Mutating an antibody Fv against UPF0102 protein A3J66_02850

An arginine on a loop is the landmark of this site on UPF0102 protein A3J66_02850, from Candidatus Magasanikbacteria. Nearby are strands bearing aromatic and aliphatic side chains, and a helical surface rich in basic residues. All structures and binding effects here are model predictions, not experimental findings.

Target sequence, possibly one domain of the protein: MEKQLVGKRGEQAAALFLQQKGYEVVGMNYFVRGGEIDIIAWDLSGGEQTLCFVEVKTRKHQDGSAERATNYLKLKRIFRAARFYCVRERIDTSVTPIRFEHVSVCGAEAGGRFEISHYIIPVD

Starting Fv: VH: QVQLQQSGGGLVQPGGSMKIFCAASGFNFSDYIMDWVRQSPEKGLEWVAEIYDKLFDLETYYAESVKGRFTITRDDSKSRMSLQMNSLRAEDTGIYYCSGDYDIYNYWGQGTTVTVSS VL: DIQLTQTPLSLPVSLGDQASISCRSSQSLSSYYSGSPLHWYLQKPGQSPKLLIYKASERESGVPDRFSGSGSGTDFTLKISSVEAEDLGVYFCSQFRSGLTFGGGTKLEIK

The two are predicted to dock like this:
């Protein structure tokens, strides 16, 4: 119960953080058969619009080792859902830049602040 | 123009074996998670088995009621999957459908009747 | 496993009536921006199920606009604004958030 509520608030905090960085959020909790994406957003902060598929992790403290093991299986699910999204939304991936990203939301909500880390997930 | 064409089926004695088939056309079969779903008057629609695509290493999953007796396989080069059913029981009687699920489309075969009776 | 409970089991109607069919999920199927992972099917006698509504509210191509789906979380509804003879049969909901499971069906039939 508490972890699920923290996770939902963590995803909302991640979405707000991305919006403040100039992203336009177009999807959250996107589910397809065999795939899922926490946040789908356009990065409008630079010159060329980039479609971003974002994984969100919510934690009370940082721990990178367990995250790496879980991320491999989660990445397979994200890639599948991203492909379905692009087909459905008629995104031509040969001309539209695509990026996969990670947002880590860490800390308790006491004081109303989360510690947020944001980075690009390297593919290939 | 998407089609799932089923074949096989029929009457088999309890304890017997049978293999049923599903051939796909009109879509990229290798991208799909494929399922067998059966239908009987007693239980309605009941999921039987699932085989994932290559991204998930062709992993397979089975309903507890068929685990160890049924084997789902696929051949992406021929756009075909099959269900090998061993040690058949009367409660396995039903209409078996193959189904492919892609994001916004869900395709079903025409159904194959399997009857397990003495 | 996520259980889907449909009501009613049988729905007698006259042609031209509204019809409303309920599907309740044992676990939430919520989504903010994408549709819930719940589909509606119609199975006519002697046929396989045919997709009507995907992701709770989206009509499949060729499905008349008298069909509509709604709901979120645990409660979902299929409505038919004016029942026609071709709409008779058994309606199923299904979910794909966790495994693939089906509701027990609702038979739409003439009074």
């Amino acid at each position: 119960m508490e972890k699920q509520l923290v996770g939902k608030r963590g995803e909302q905090a991640a979405a707000l953080f991305l919006q403040q960085k100039g992203y336009e959020v177009v999807g959250m909790n996107y589910f397809v058969r065999g795939g899922e994406i926490d946040i789908i957003a356009w990065d409008l902060s630079g010159g060329e619009q980039t479609l971003c598929f974002v994984e969100v992790k919510t934690r009370k403290h940082q721990d990178g080792s367990a995250e790496r093991a879980t991320n491999y299986l989660k990445l397979k699910r994200i890639f599948r859902a991203a492909r379905f999204y692009c087909v459905r939304e008629r995104i031509d991936t040969s001309v539209t830049p695509i990026r996969f990203e990670h947002v880590s939301v860490c800390g308790a909500e006491a004081g109303g602040r989360f510690e947020i880390s944001h980075y690009i997930i390297p593919v290939d | 123009q998407v089609q799932l064409q089923q074949s096989g089926g029929g009457l088999v004695q309890p304890g017997g074996s049978m293999k049923i088939f599903c051939a796909a056309s009109g879509f990229n079969f290798s991208d799909y998670i494929m399922d067998w779903v059966r239908q009987s008057p007693e239980k309605g629609l009941e999921w039987v088995a699932e085989i994932y695509d290559k991204l998930f290493d062709l992993e397979t999953y089975y309903a507890e009621s068929v685990k160890g007796r049924f084997t789902i396989t696929r051949d992406d080069s021929k756009s075909r999957m099959s269900l090998q059913m061993n040690s058949l029981r009367a409660e396995d009687t039903g209409i078996y459908y193959c189904s492919g699920d892609y994001d916004i489309y869900n395709y079903w075969g025409q159904g194959t009747t399997v009857t397990v009776s003495s | 496993d996520i259980q889907l409970t449909q009501t009613p089991l049988s729905l007698p109607v006259s042609l031209g009536d509204q019809a409303s069919i309920s599907c309740r999920s044992s676990q939430s199927l919520s989504s903010y921006y994408s549709g819930s992972p719940l589909h509606w099917y119609l199975q006519k006698p002697g046929q396989s199920p045919k997709l009507l509504i995907y992701k709770a509210s989206e009509r499949e191509s060729g499905v008349p606009d008298r069909f509509s789906g709604s709901g979120s979380g645990t409660d979902f509804t299929l409505k038919i604004s004016s029942v026609e003879a071709e709409d008779l049969g058994v309606y199923f909901c299904s979910q794909f958030r966790s495994g693939l499971t089906f509701g027990g069906g609702t038979k739409l039939e003439i009074k």

Numbering is sequential along each chain and follows no antibody scheme. Binder residues are labelled heavy or light, and all others belong to the target. Each mutant is built on, and compared with, the best design so far, called the incumbent. The first incumbent is the starting Fv, which the model cannot place on the target with confidence.

Mutant 1. Once light L100I is made, the predicted interaction with the target is undermined. This CDR-L3 mutation keeps the size and hydrophobicity of the side chain but moves its branch next to the backbone. Neither design has a dependable binding mode, so contacts cannot explain the decline. The starting Fv stays.

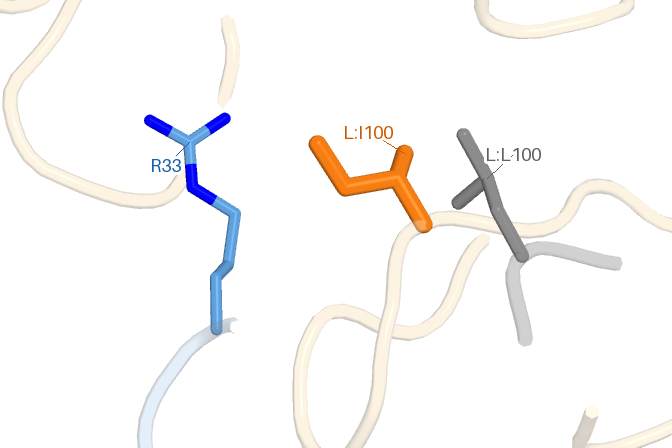
Light L100I near target R33, with the old side chain in gray, the new one in orange and target residues in blue. The close-ups each come from a single predicted structure, whose polar contacts are dashed; the description keeps to bonds found in a majority of the models.

Mutant 2. Status of heavy F56W: predicted affinity diminished versus the incumbent. Tryptophan puts a larger ring system into CDR-H2, and the placement of the Fv remains uncertain. Extra bulk may be unwelcome here, though there are no reliable contacts to show it. The mutation is dropped.

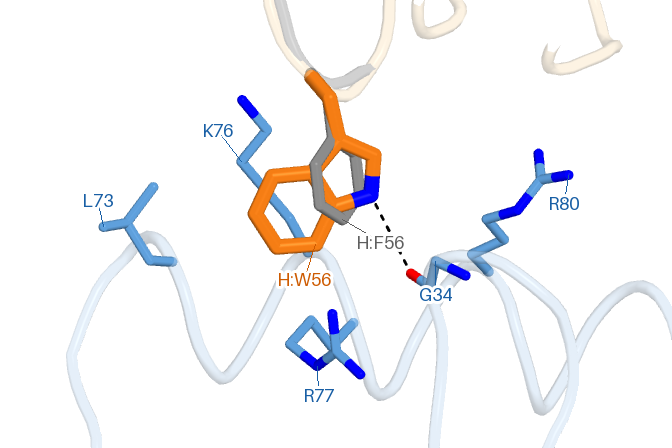
Heavy F56W with target G34, L73, K76, R77 and R80.

Mutant 3. In the presence of heavy F56L, modelled binding appears greatly enhanced, and the Fv now takes up a well-defined position. The leucine rests against target G34, L73, K76, R77 and R80. Glycine leaves its backbone exposed, while lysine and arginine have long hydrocarbon stems, so even this charged patch offers a nonpolar seat. Taken with mutant 2, the result suggests that a compact aliphatic group fits where aromatic rings do not. This mutant becomes the incumbent.

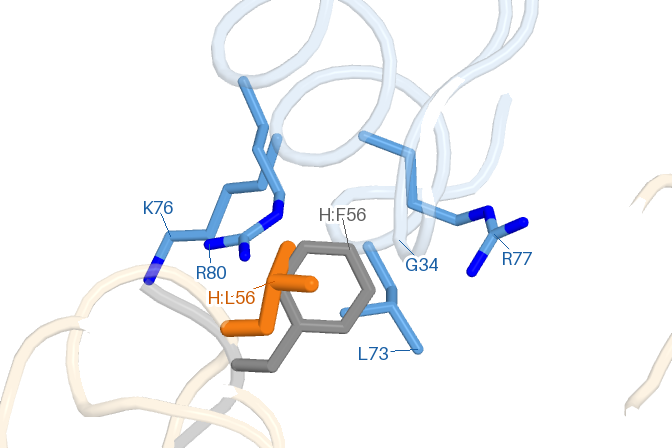
Heavy F56L with target G34, L73, K76, R77 and R80.

Mutant 4. Swapped into the incumbent, heavy D101N is predicted to impair binding. The CDR-H3 aspartate lies against target R33, the loop arginine, and forms a salt bridge with it. Asparagine keeps the packing but, being neutral, gives up the bridge. Heavy E59 also loses touch with target L73. Since the two side chains are so alike in shape, the missing charge is the likely cause. The aspartate stays.

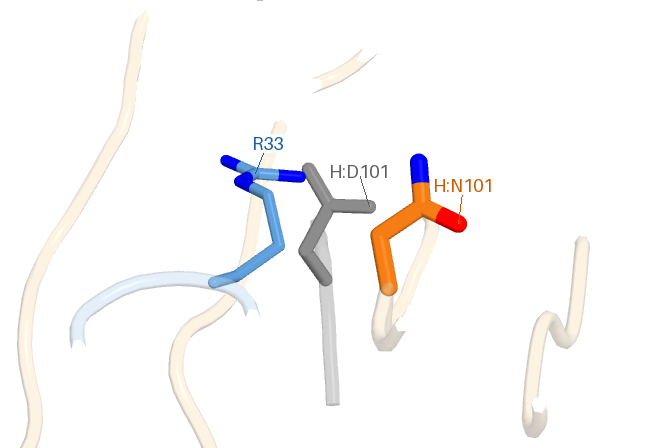
Heavy D101N with target R33.

Mutant 5. Once light F96W is made, the computed interaction is weakened. Both rings at this CDR-L3 position cover target F31, V32 and R33, so the larger one finds no new partner. Elsewhere, light Y32 loses its main-chain hydrogen bond with the backbone of target M28, and heavy E59 leaves target L73. The indole may nudge the Fv away from its other contacts. Phenylalanine is kept.

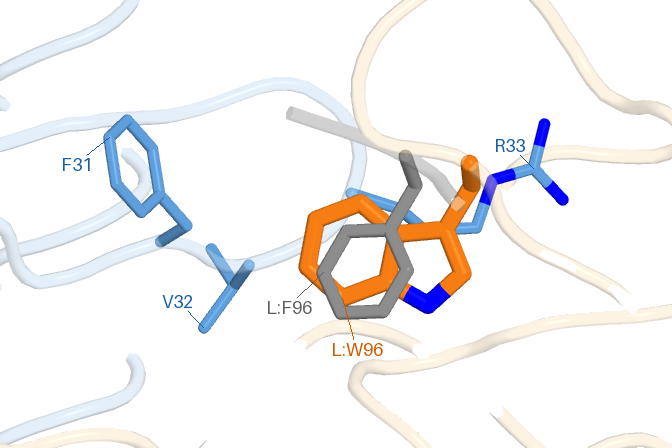
Light F96W with target F31, V32 and R33.

Mutant 6. Status of light L100S: predicted affinity lower than the incumbent's. Leucine and serine both only graze target R33, and the contact changes lie elsewhere. Heavy D31 gains a backbone hydrogen bond to target R80 and a salt bridge with R83, and heavy D53 settles against R80. Meanwhile heavy E59 parts from target L73, heavy I104 parts from R88, and light S31 loses its hydrogen bond to the N29 backbone. As isoleucine also fared worse, this leucine may support the Fv's own structure in a shape-specific way. It stays.

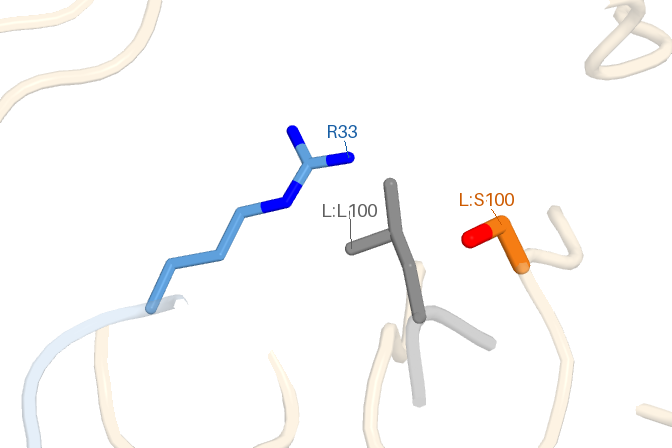
Light L100S with target R33.

Mutant 7. In the presence of heavy Y52G + light Y33D, modelled binding appears sharply diminished, and the complex is no longer reliably defined. In the incumbent, heavy Y52 in CDR-H2 hydrogen-bonds to target R77, and light Y33 in CDR-L1 lies on the strand residues V26 and G27. Glycine has no side chain to reach the arginine, and aspartate is a poor substitute for a ring on a nonpolar surface. Either loss could be responsible, and both mutations are discarded.

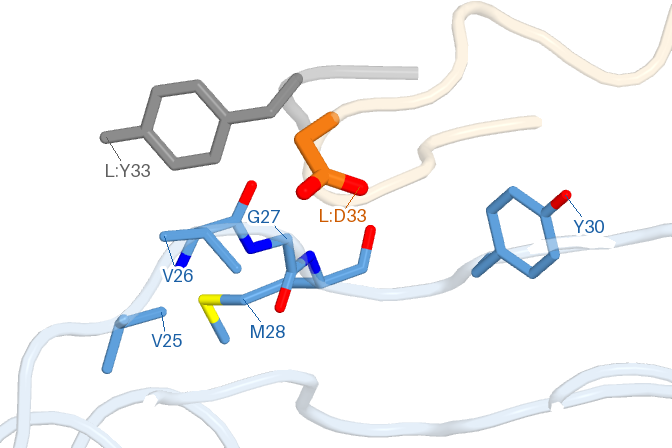
Light Y33D, overlaid on the earlier design's pose, with target V25, V26, G27, M28 and Y30.

Mutant 8. Swapped into the incumbent, heavy Y52E + light S34G boosts predicted binding. The glutamate replaces the tyrosine's hydrogen bond to target R77 with a salt bridge. In CDR-L1, the serine sat against target Y30, whereas glycine just brushes Y30 and R88. Heavy D57 now meets target K76, framework residue heavy Y61 hydrogen-bonds to R77, and light S31 packs against F31, although heavy I104 leaves R88. Charge pairing is an appealing explanation, but glycine may also let its loop relax, and neither mutation is tested alone. Both are carried forward.

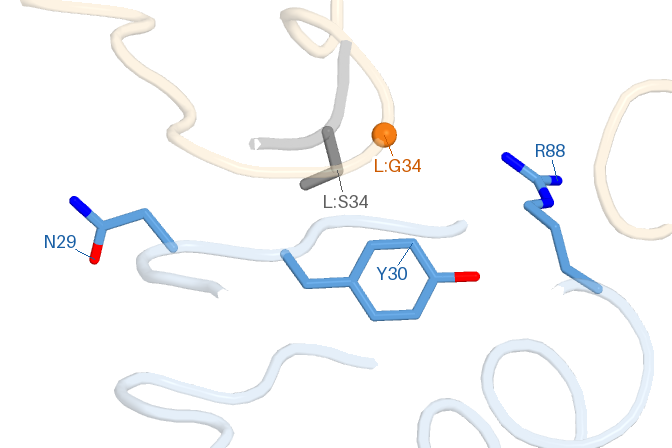
Light S34G with target N29, Y30 and R88.

Mutant 9. Once heavy L55F is made, the predicted interaction is severely undermined. The CDR-H2 leucine leans on target R80. Phenylalanine keeps that contact, reaches F79 and adds a backbone hydrogen bond to K76. However, the newly gained contacts of heavy D57 with target K76 and heavy Y61 with R77 disappear. The rigid ring probably wins its local contacts by displacing the neighbouring part of the binder. Leucine stays.

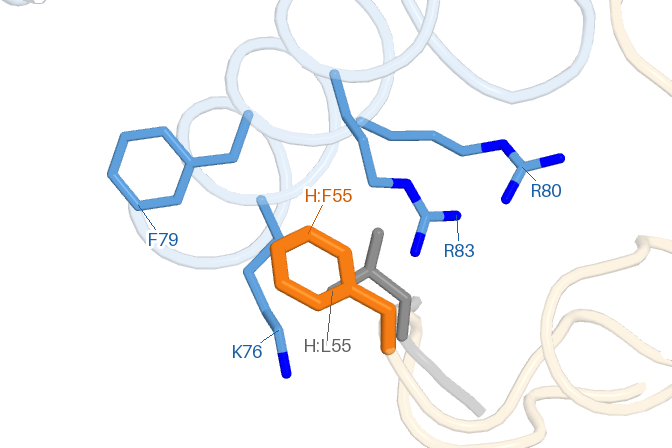
Heavy L55F with target K76, F79, R80 and R83.

Mutant 10. Status of light S30Q: computed affinity improved over the incumbent. At this CDR-L1 position, serine and glutamine alike make only glancing contact with target N29 and F31, so the contacts do not account for the gain. An effect on loop conformation is possible. The mutation joins the incumbent.

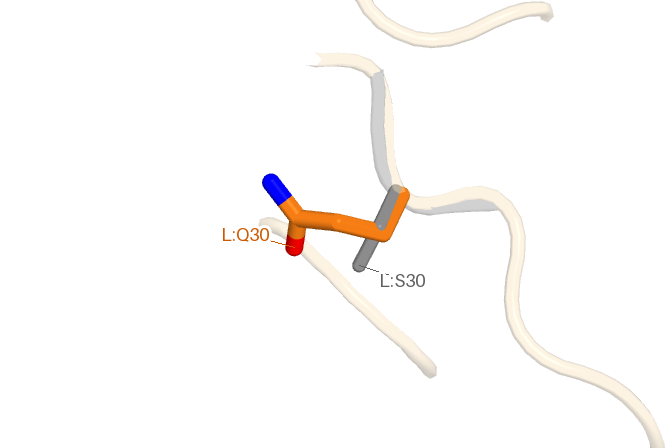
Light S30Q, with no target residue near enough to be drawn.

Mutant 11. In the presence of light R97K, modelled binding appears essentially unaffected. Both side chains at this CDR-L3 position lie against target F31. Each offers a long stem and a positive tip, which seems to suffice beside that ring. With no clear gain, arginine is retained.

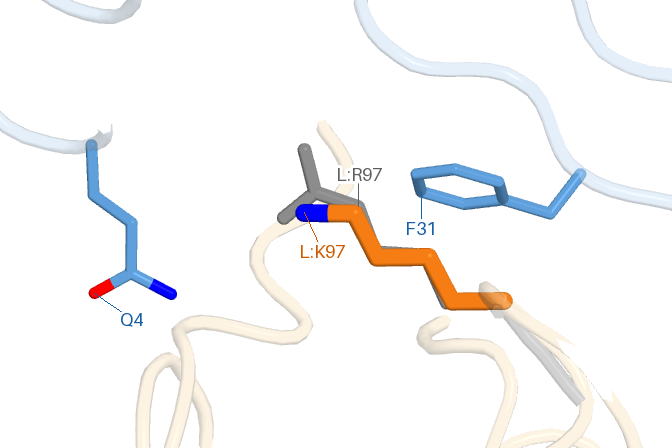
Light R97K with target Q4 and F31.

Mutant 12. Swapped into the incumbent, light G34E impairs predicted binding. Where glycine scarcely reached the target, glutamate packs against Y30 and forms a salt bridge with R88. Across the interface, though, heavy Y61 loses its hydrogen bond to target R77. That bond was also absent with serine here, so a side chain at this position may shift the Fv, at a cost the new bridge does not repay. Glycine stays.

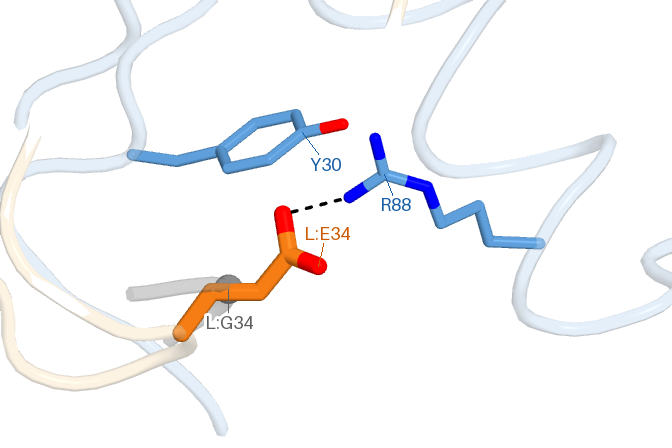
Light G34E with target Y30 and R88.

Mutant 13. Once heavy L55Q is made, the predicted interaction is preserved at about the incumbent's level. Glutamine packs against target R80 as leucine does, and adds hydrogen bonds to R80 and R83. These may only offset the cost of taking polar groups out of water. Read with mutant 9, the position seems to accept a medium-sized, flexible side chain, polar or not, more readily than a ring. Leucine is kept.

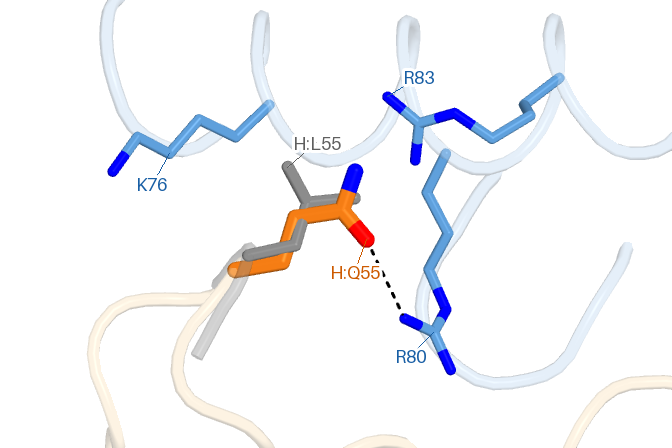
Heavy L55Q with target K76, R80 and R83.

Mutant 14. Status of heavy D103S: predicted affinity far below the incumbent's, with no trustworthy binding mode left. The CDR-H3 aspartate lies against target F84 and has no salt bridge to the target, so its contacts hardly explain so large a loss. It may shape the loop, or contribute long-range attraction to this basic surface. The mutation is dropped.

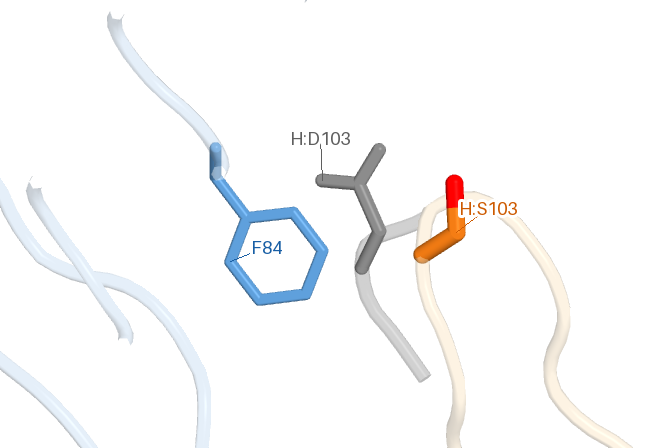
Heavy D103S, overlaid on the earlier design's pose, with target F84.

The best design overall is mutant 10, which carries heavy Y52E + heavy F56L + light S30Q + light S34G. It is predicted to bind far better than the starting Fv, and its interface is modelled with confidence.

Final Fv: VH: QVQLQQSGGGLVQPGGSMKIFCAASGFNFSDYIMDWVRQSPEKGLEWVAEIEDKLLDLETYYAESVKGRFTITRDDSKSRMSLQMNSLRAEDTGIYYCSGDYDIYNYWGQGTTVTVSS VL: DIQLTQTPLSLPVSLGDQASISCRSSQSLQSYYGGSPLHWYLQKPGQSPKLLIYKASERESGVPDRFSGSGSGTDFTLKISSVEAEDLGVYFCSQFRSGLTFGGGTKLEIK

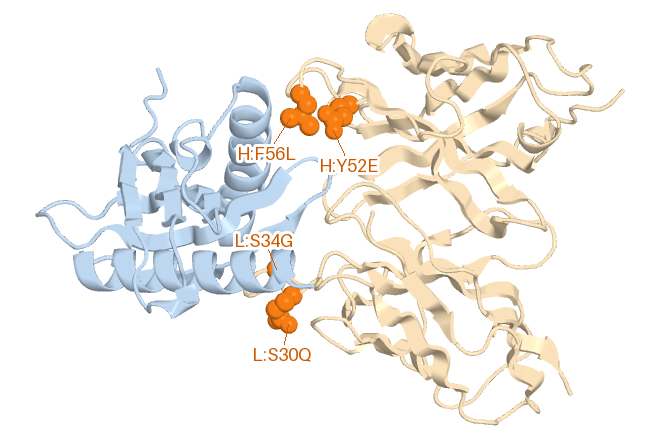
The final complex, with the target in pale blue, the binder in pale orange and the side chains that differ from the start as orange spheres.

The predictions favor an acidic heavy chain facing the target's basic residues. Target R33 forms salt bridges with heavy D35, E50 and D101, and neutralizing the last is unfavorable. Along the helix, heavy D57 pairs with target K76, heavy E52 with R77 and heavy D53 with R80, while heavy Y61 hydrogen-bonds to R77. Among these charges, the model prefers leucine at heavy 56, and leucine or glutamine at heavy 55. Heavy Y102 and D103 cover target F84, and the aspartate is worth keeping.

On the light chain, the predictions favor ring packing and backbone hydrogen bonds. Light F96 covers target F31, V32 and R33, and either arginine or lysine at light 97 can flank F31. Light S31 and Y32 bond to the backbone of target N29 and M28. In the final model, light Y33 lies among target Y30, Y85, R88 and E89, hydrogen-bonding to the last. The preferred design also has glutamine at light 30, glycine at light 34 and leucine at light 100, all with little direct contact.

The model disfavors aromatic rings at heavy 55 and 56, tryptophan at light 96, glutamate at light 34 and removing heavy Y52 and light Y33 together for glycine and aspartate. A new local contact is no guarantee of better predicted binding, especially when contacts with target K76 or R77 are lost along the way.